The target was a DUF493 domain-containing protein from Bacteroidota.

Target sequence: MKDVFEGLKEKLQDQEWPAVYFFKFVCPNDNETVAKVVAHFNEESEIEYHNSRTGKYVSVSVKELMLDVDSIIDIYQKVATIKGVIAL

Starting nanobody, numbered sequentially along the chain: QLQLVESGGGLVQAGGSMRLSCAASGFTLKYYVGWHRQAPGKQRELVAKIIFGLEFYDDSVKGRFTISRDNTKNTVYLQMNSLKVEDTAVYYCAALDNTPDDFEIYWGQGTQVTVSS

A model of the two together, with the target as the first chain:
Amino acid sequence: MKDVFEGLKEKLQDQEWPAVYFFKFVCPNDNETVAKVVAHFNEESEIEYHNSRTGKYVSVSVKELMLDVDSIIDIYQKVATIKGVIAL
Amino acid sequence: QLQLVESGGGLVQAGGSMRLSCAASGFTLKYYVGWHRQAPGKQRELVAKIIFGLEFYDDSVKGRFTISRDNTKNTVYLQMNSLKVEDTAVYYCAALDNTPDDFEIYWGQGTQVTVSS
Repeated sequence: MKDVFEGLKEKLQDQEWPAVYFFKFVCPNDNETVAKVVAHFNEESEIEYHNSRTGKYVSVSVKELMLDVDSIIDIYQKVATIKGVIAL
Repeated sequence: QLQLVESGGGLVQAGGSMRLSCAASGFTLKYYVGWHRQAPGKQRELVAKIIFGLEFYDDSVKGRFTISRDNTKNTVYLQMNSLKVEDTAVYYCAALDNTPDDFEIYWGQGTQVTVSS
């Protein structure tokens, strides 16, 4: 979804970098899918998990120091290939 | 009482157009809404979404489909143009309902879209 990432890139370039960026994803509540998402982040990144009301989903919140906007877009593009994951 | 209801599906010839609607009841649409589809024998896949006012489209529908929302009607739409046989699927809408303490993803029942050659 290339057009939308261009819009996000423009919005983010008005901020100073490097900075801590807050990612949030909603995943099906299965270990393999969650593992695929978290594999894109550094081991020292702060990750929080919350189950949805019904337990069908888990939110994955990641705080990570991002050096530039291109690194953020790269993560979104890679996570977008993981089935069932919703980037918030 | 919380539900999403899709409508607008049916039969259409290839090259034609169709508009799907998804009305939310029991909650107000928030910052995430999306359309997914499931073709026979395939897994459910994202078609388009709106998050924080930004639109995303799967490459297979880009330039042909447009997602939109009308907050006064608590409804999300999918305008589908230049339809192909490959677009045949059950179309589902999804929405996030969240509070500071919890969240849930709600799905509609689905509406069939059949594109004939």

All structures and binding outcomes here were predicted from models of the two proteins together, rather than measured.

## Variant 1: Ile51Glu

The first mutation was Ile51Glu, in the binder's CDR2 loop, and the modelled interface deteriorated. Isoleucine had rested against target Leu88, while the glutamate variant could not be placed reliably. A charge probably suited that nonpolar contact poorly, at least with the surrounding loop unchanged. The starting design remained the baseline.

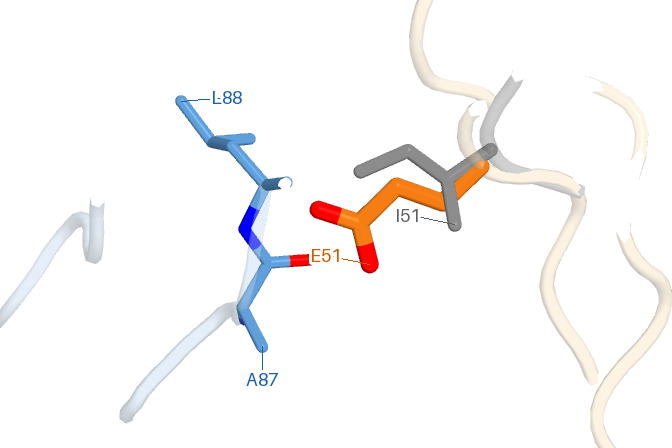
Ile51Glu is overlaid on the earlier pose, with the old side chain gray, the new one orange, and target Ala87 and Leu88 blue. The close-ups each come from a single predicted structure, whose polar contacts are dashed; the text follows the consensus of the predictions, so the two can differ.

## Variant 2: Ile105Leu

Ile105Leu, in CDR3, made the nanobody more likely to bind, by the model. Leucine kept isoleucine's packing against target Tyr57 and Ile86 but gave up Val26, and binder Trp107 lost its hydrogen bond to target Tyr57. Those losses did not explain the gain, though leucine's different branching may have fitted more comfortably. This variant became the baseline.

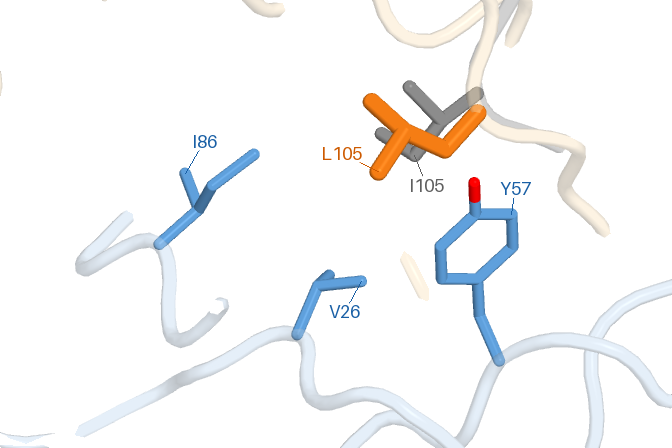
Ile105Leu is shown with target Val26, Tyr57 and Ile86.

## Variant 3: Tyr32Asp

With Tyr32Asp, in CDR1, the modelled interface deteriorated sharply. Tyrosine had lain against target Ile86 and Leu88, and no convincing complex emerged without it. A short, charged aspartate was presumably a poor cover for two hydrophobic side chains.

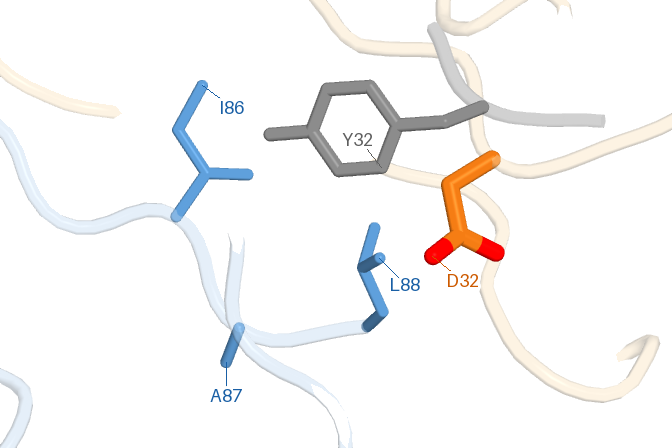
Tyr32Asp appears beside target Ile86, Ala87 and Leu88.

## Variant 4: Ile51Glu and Pro100Phe

Next, Ile51Glu was paired with Pro100Phe in CDR3, and binding became far less likely, by the model. Both original residues had touched target Leu88, and the proline's backbone had hydrogen-bonded to target Ser59. The new pose was uncertain. Replacing a rigid proline may have reshaped the loop, but its effect could not be separated from the glutamate's.

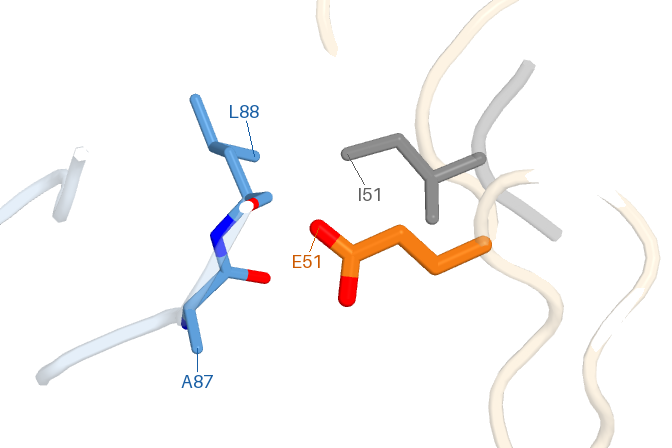
Ile51Glu is drawn with target Ala87 and Leu88.

## Variant 5: Phe56Arg and Phe103Leu

Combining Phe56Arg in CDR2 with Phe103Leu in CDR3 caused a large deterioration in the modelled interface. Binder Phe56 had contacted target Val4. Binder Phe103 had spread across target Val26, Ser52 and Tyr57 through Ser59, with a hydrogen bond between its backbone and that of target Arg53. No dependable pose remained, plausibly because two aromatic packing surfaces went at once.

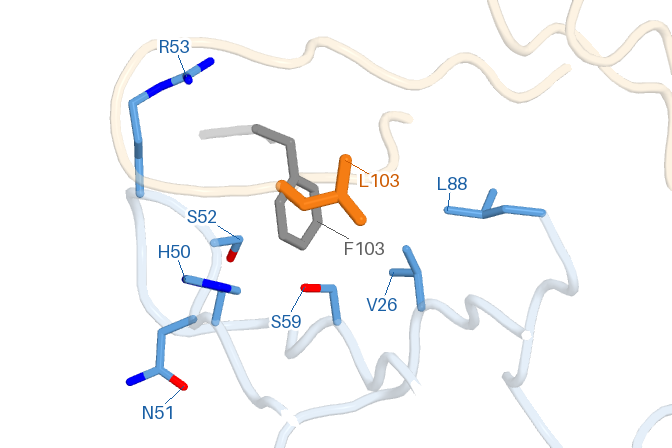
Phe103Leu is overlaid on the earlier pose, near target Val26, Ser52, Arg53 and Ser59.

## Variant 6: Lys49Ile and Asp97Tyr

Lys49Ile in CDR2 and Asp97Tyr in CDR3 left the design much less likely to bind, by the model. The lysine had donated a hydrogen bond to the backbone of target Ala87, and the aspartate had formed a salt bridge with target Arg53. Neither replacement could supply the same chemistry, and the binder's position became unclear.

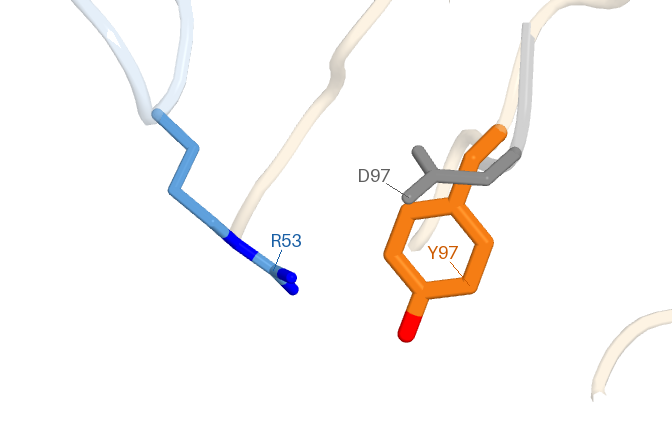
Asp97Tyr is shown beside target Arg53.

## Variant 7: Tyr32Leu and Ile51Met

When Tyr32Leu in CDR1 joined Ile51Met in CDR2, the modelled interface deteriorated severely. The original pair had together covered target Ile86 and Leu88, whereas the new pair gave no trustworthy arrangement. Both replacements were hydrophobic, which suggested that shape mattered here as well as greasiness.

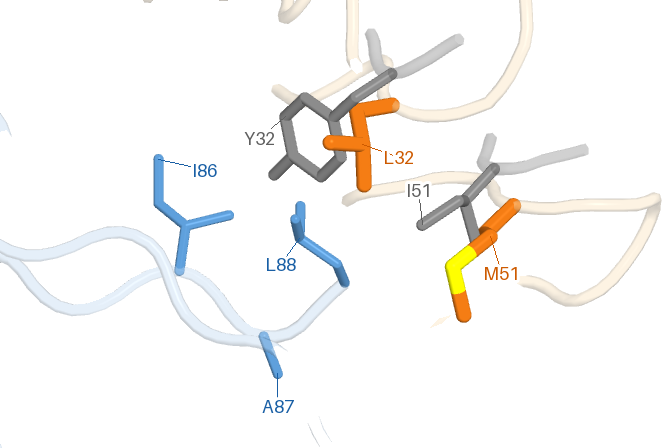
Tyr32Leu and Ile51Met appear with target Ile86, Ala87 and Leu88.

## Variant 8: Ile51Glu and Phe52Leu

Then came two neighbouring CDR2 mutations, Ile51Glu and Phe52Leu, and the modelled interface improved greatly. The pose shifted. Binder Phe52 had made no consistent contact, but leucine settled against target Tyr76, Ala87 and Leu88. Binder position 51 traded target Leu88 for packing on Ile86 and Ala87, plus a hydrogen bond to the Ala87 backbone.

Nearby, binder Leu54 gained target Val4 and Phe5, and binder Phe56 also reached Phe5. In exchange, binder Tyr32, Lys49 and Trp107 lost their respective contacts with target Leu88, Ala87 and Ile86.

Why had glutamate fared so differently before? Perhaps leucine now took over the hydrophobic patch, letting position 51 find a polar partner, although Phe52Leu was never tried alone. Both mutations joined Ile105Leu in the new baseline.

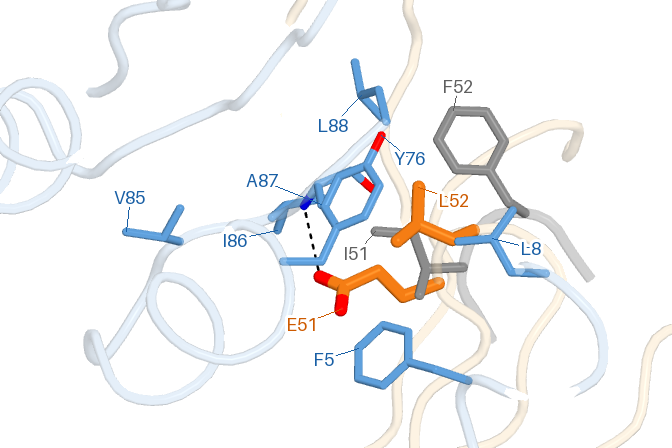
Phe52Leu and Ile51Glu are shown near target Tyr76, Ile86, Ala87 and Leu88, with the old binder overlaid on the new pose.

## Variant 9: Glu104Asp and Tyr106Arg

Within CDR3, Glu104Asp and Tyr106Arg made binding less likely, by the model. The shorter aspartate kept hydrogen bonds to target Ser52 and Thr54 but lost contact with Arg53 and Tyr57. Binder Tyr106 had hydrogen-bonded to target Arg53, and its replacement put a second positive charge there, probably causing repulsion. Binder Thr99 gained a hydrogen bond to that target arginine, while the bond from binder Trp107 to target Tyr57, present again in the baseline, disappeared.

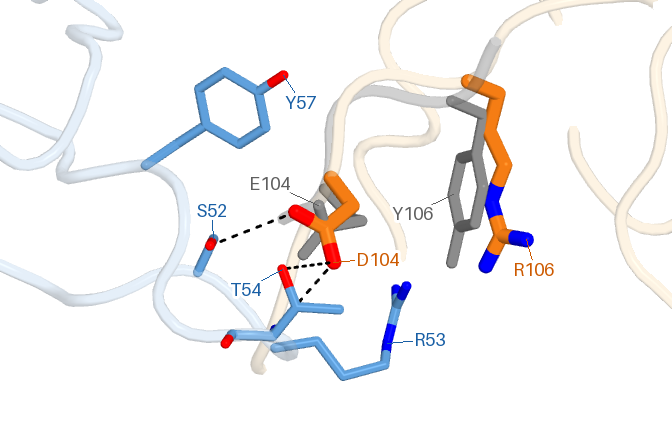
Glu104Asp and Tyr106Arg are drawn with target Ser52, Arg53, Thr54 and Tyr57.

## Variant 10: Leu54Trp

After Leu54Trp, in CDR2, the modelled interface deteriorated markedly. Leucine had fitted against Val4, Phe5 and Leu8 on a target helix. Tryptophan met only Val4 and Gly7, apparently too bulky for the same seat. Farther away, binder Asp97 lost its salt bridge to target Arg53.

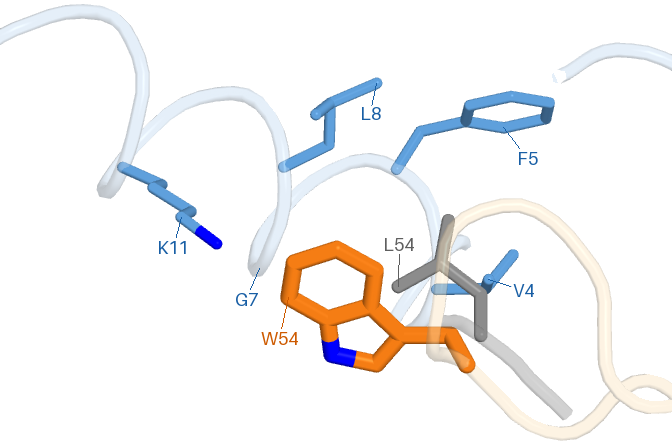
Leu54Trp appears with target Val4, Phe5, Gly7, Leu8 and Lys11.

## Variant 11: Leu52Ile and Asp102Ser

The variant carrying Leu52Ile in CDR2 and Asp102Ser in CDR3 was far less likely to bind, by the model. Isoleucine retained leucine's partners, but serine only grazed target Ser52 and Arg53. That arginine lost its salt bridges to binder positions 97 and 102 and its backbone bond to binder Phe103. Binder Trp107 also lost its hydrogen bond. The weakened polar network offered one explanation, though altered branching at position 52 could have contributed.

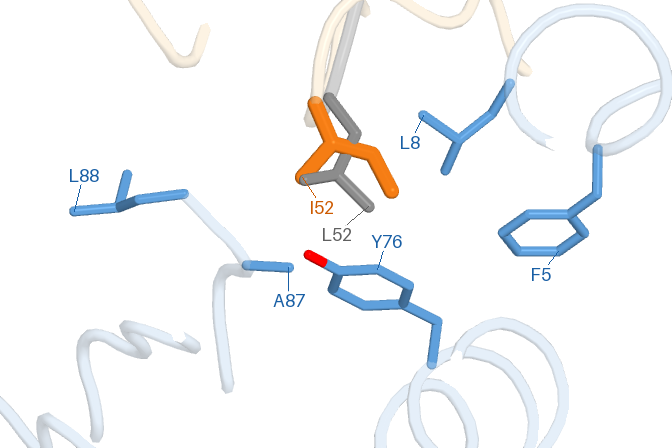
Leu52Ile is shown among target Phe5, Leu8, Tyr76, Ala87 and Leu88.

## Variant 12: Leu52Ile and Phe103Leu

Pairing Leu52Ile with Phe103Leu made the modelled interface deteriorate steeply. Binder position 52 again kept its partners. Binder Phe103 had spanned target Val26, His50 through Arg53, and Tyr57 through Ser59, yet leucine held only Val26. The hydrogen bond from binder Trp107 went too. A broad, flat ring seemed better suited to this surface, although neither mutation was isolated.

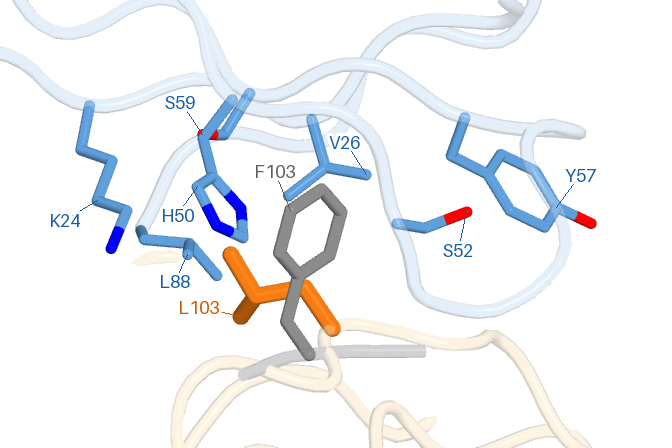
Phe103Leu is drawn near target Val26, His50, Ser52, Tyr57 and Ser59.

## Variant 13: Leu52Phe and Leu96Trp

With Leu52Phe in CDR2 and Leu96Trp in CDR3, binding was much less likely, by the model. Both leucines had touched target Leu88, the first also reaching Tyr76 and Ala87, and the second Val26. The variant had no well-defined pose, so crowding by the larger rings was only a possible explanation.

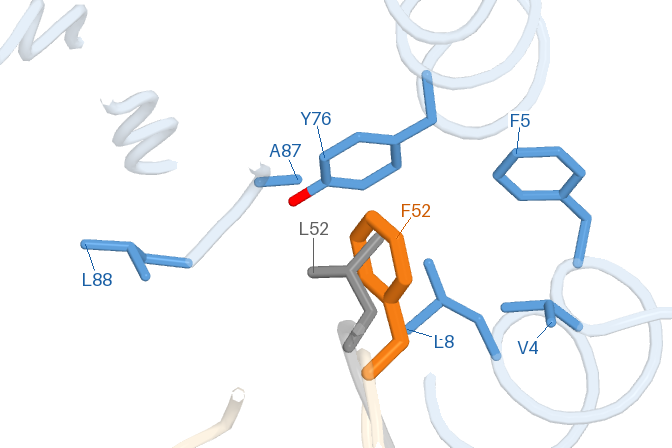
Leu52Phe appears near target Tyr76, Ala87 and Leu88.

## Variant 14: Asp102Gln

Asp102Gln, in CDR3, left the modelled interface about as good as before. Aspartate had packed against target Arg53 and paired with its charge, whereas glutamine merely brushed it. Binder Asp97 lost its salt bridge as well. These bridges therefore looked dispensable, and their loss alone probably did not explain variant 11. The baseline kept aspartate.

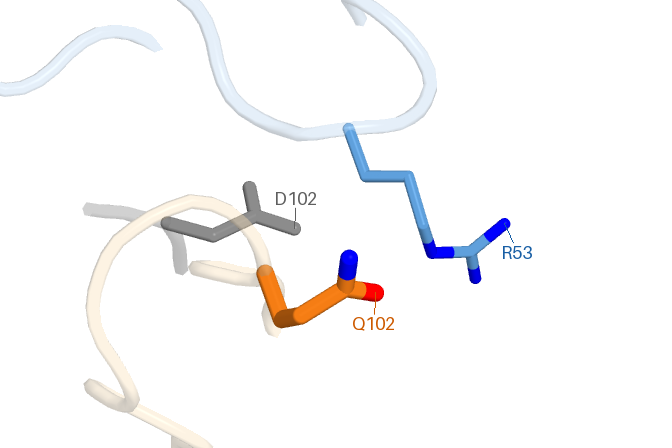
Asp102Gln is shown next to target Arg53.

## Variant 15: Leu105Trp

Leu105Trp, also in CDR3, brought a major deterioration of the modelled interface. Like leucine, tryptophan contacted target Tyr57 and Ile86. However, binder Glu51 lost its packing on target Ala87, and binder Asp97 and Phe103 lost their polar links to target Arg53. Making room for the large ring may have disturbed the wider fit.

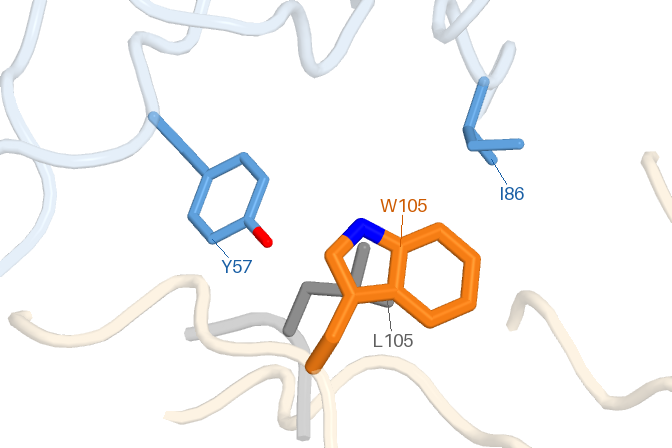
Leu105Trp is drawn with target Tyr57 and Ile86.

## Variant 16: Asn98Ile and Glu104Asp

With the CDR3 mutations Asn98Ile and Glu104Asp, the design was about equally likely to bind, by the model. Asparagine had skimmed target Lys24 and Leu88, while isoleucine packed against Leu88. Aspartate preserved hydrogen bonds to target Ser52 and Thr54 but lost Tyr57 and the bond to the Arg53 backbone, and binder Phe103 left target His50. Gains and losses may have cancelled. Tolerance of aspartate here also pointed toward Tyr106Arg as the trouble in variant 9. Neither mutation was kept.

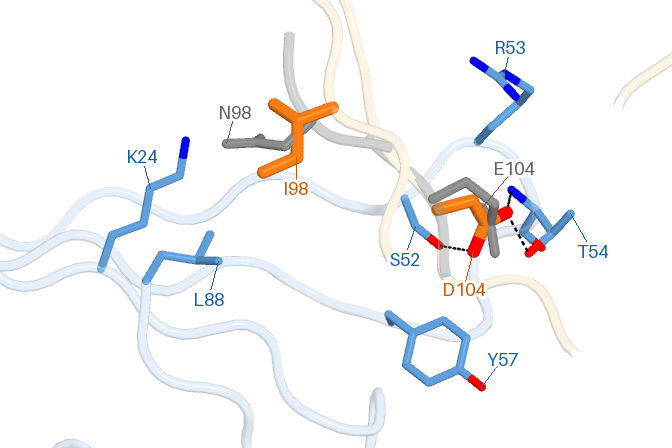
Glu104Asp and Asn98Ile appear with target Lys24, Ser52, Arg53, Thr54, Tyr57 and Leu88.

## Variant 17: Leu54Val and Phe103Gly

When Leu54Val in CDR2 accompanied Phe103Gly in CDR3, the modelled interface deteriorated. Valine kept target Val4 but lost Phe5 and Leu8, glycine scarcely reached the surface the ring had covered, and binder Trp107 lost its hydrogen bond. Reduced packing probably accounted for the decline, but the contacts did not explain why it was milder than in variant 12.

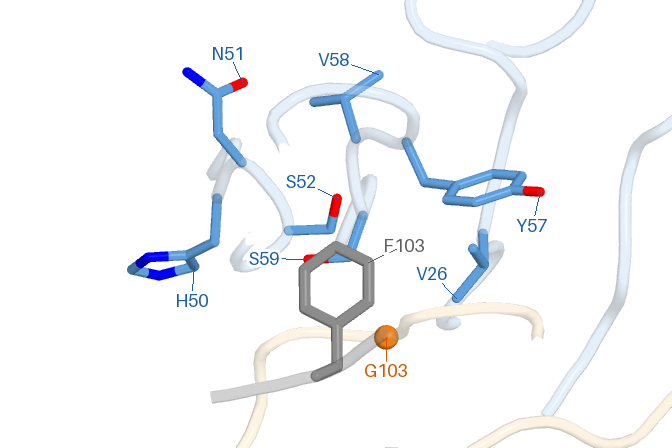
Phe103Gly is shown near target Val26, Ser52 and Tyr57.

## The best design and the target's preferences

Variant 8 ranked best overall, carrying Ile51Glu, Phe52Leu and Ile105Leu. Its interface was confidently predicted, and by the model it was far more likely to bind than the starting nanobody.

Final sequence: QLQLVESGGGLVQAGGSMRLSCAASGFTLKYYVGWHRQAPGKQRELVAKIELGLEFYDDSVKGRFTISRDNTKNTVYLQMNSLKVEDTAVYYCAALDNTPDDFELYWGQGTQVTVSS

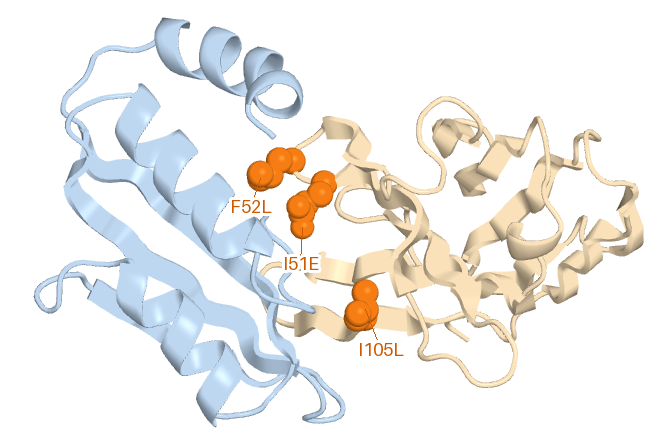
The whole final complex shows the target in pale blue, the binder in pale orange, and the side chains that differ from the start as orange spheres.

So what did this target want? The predictions favored closely fitted hydrophobic side chains. Binder Leu52 and Leu96 met target Leu88, binder Tyr32 and Leu105 covered target Ile86, and binder Leu54 and Phe56 lay along the target helix at Val4 and Phe5. Binder Phe103 supplied a broad aromatic contact across the target's strands.

Around that packing, the predictions favored hydrogen-bonding partners: an acidic residue at binder position 104 for target Ser52 and Thr54, and binder Tyr106 for target Arg53. Binder Glu51 was favored only alongside Leu52, and the charge at position 102 appeared optional.

On the binder, they argued against tryptophan at 54 or 105 and aspartate at 32. With less certainty, because the mutations came in pairs, they also argued against shrinking Phe103, replacing Leu52, or placing a positive charge beside the target's Arg53.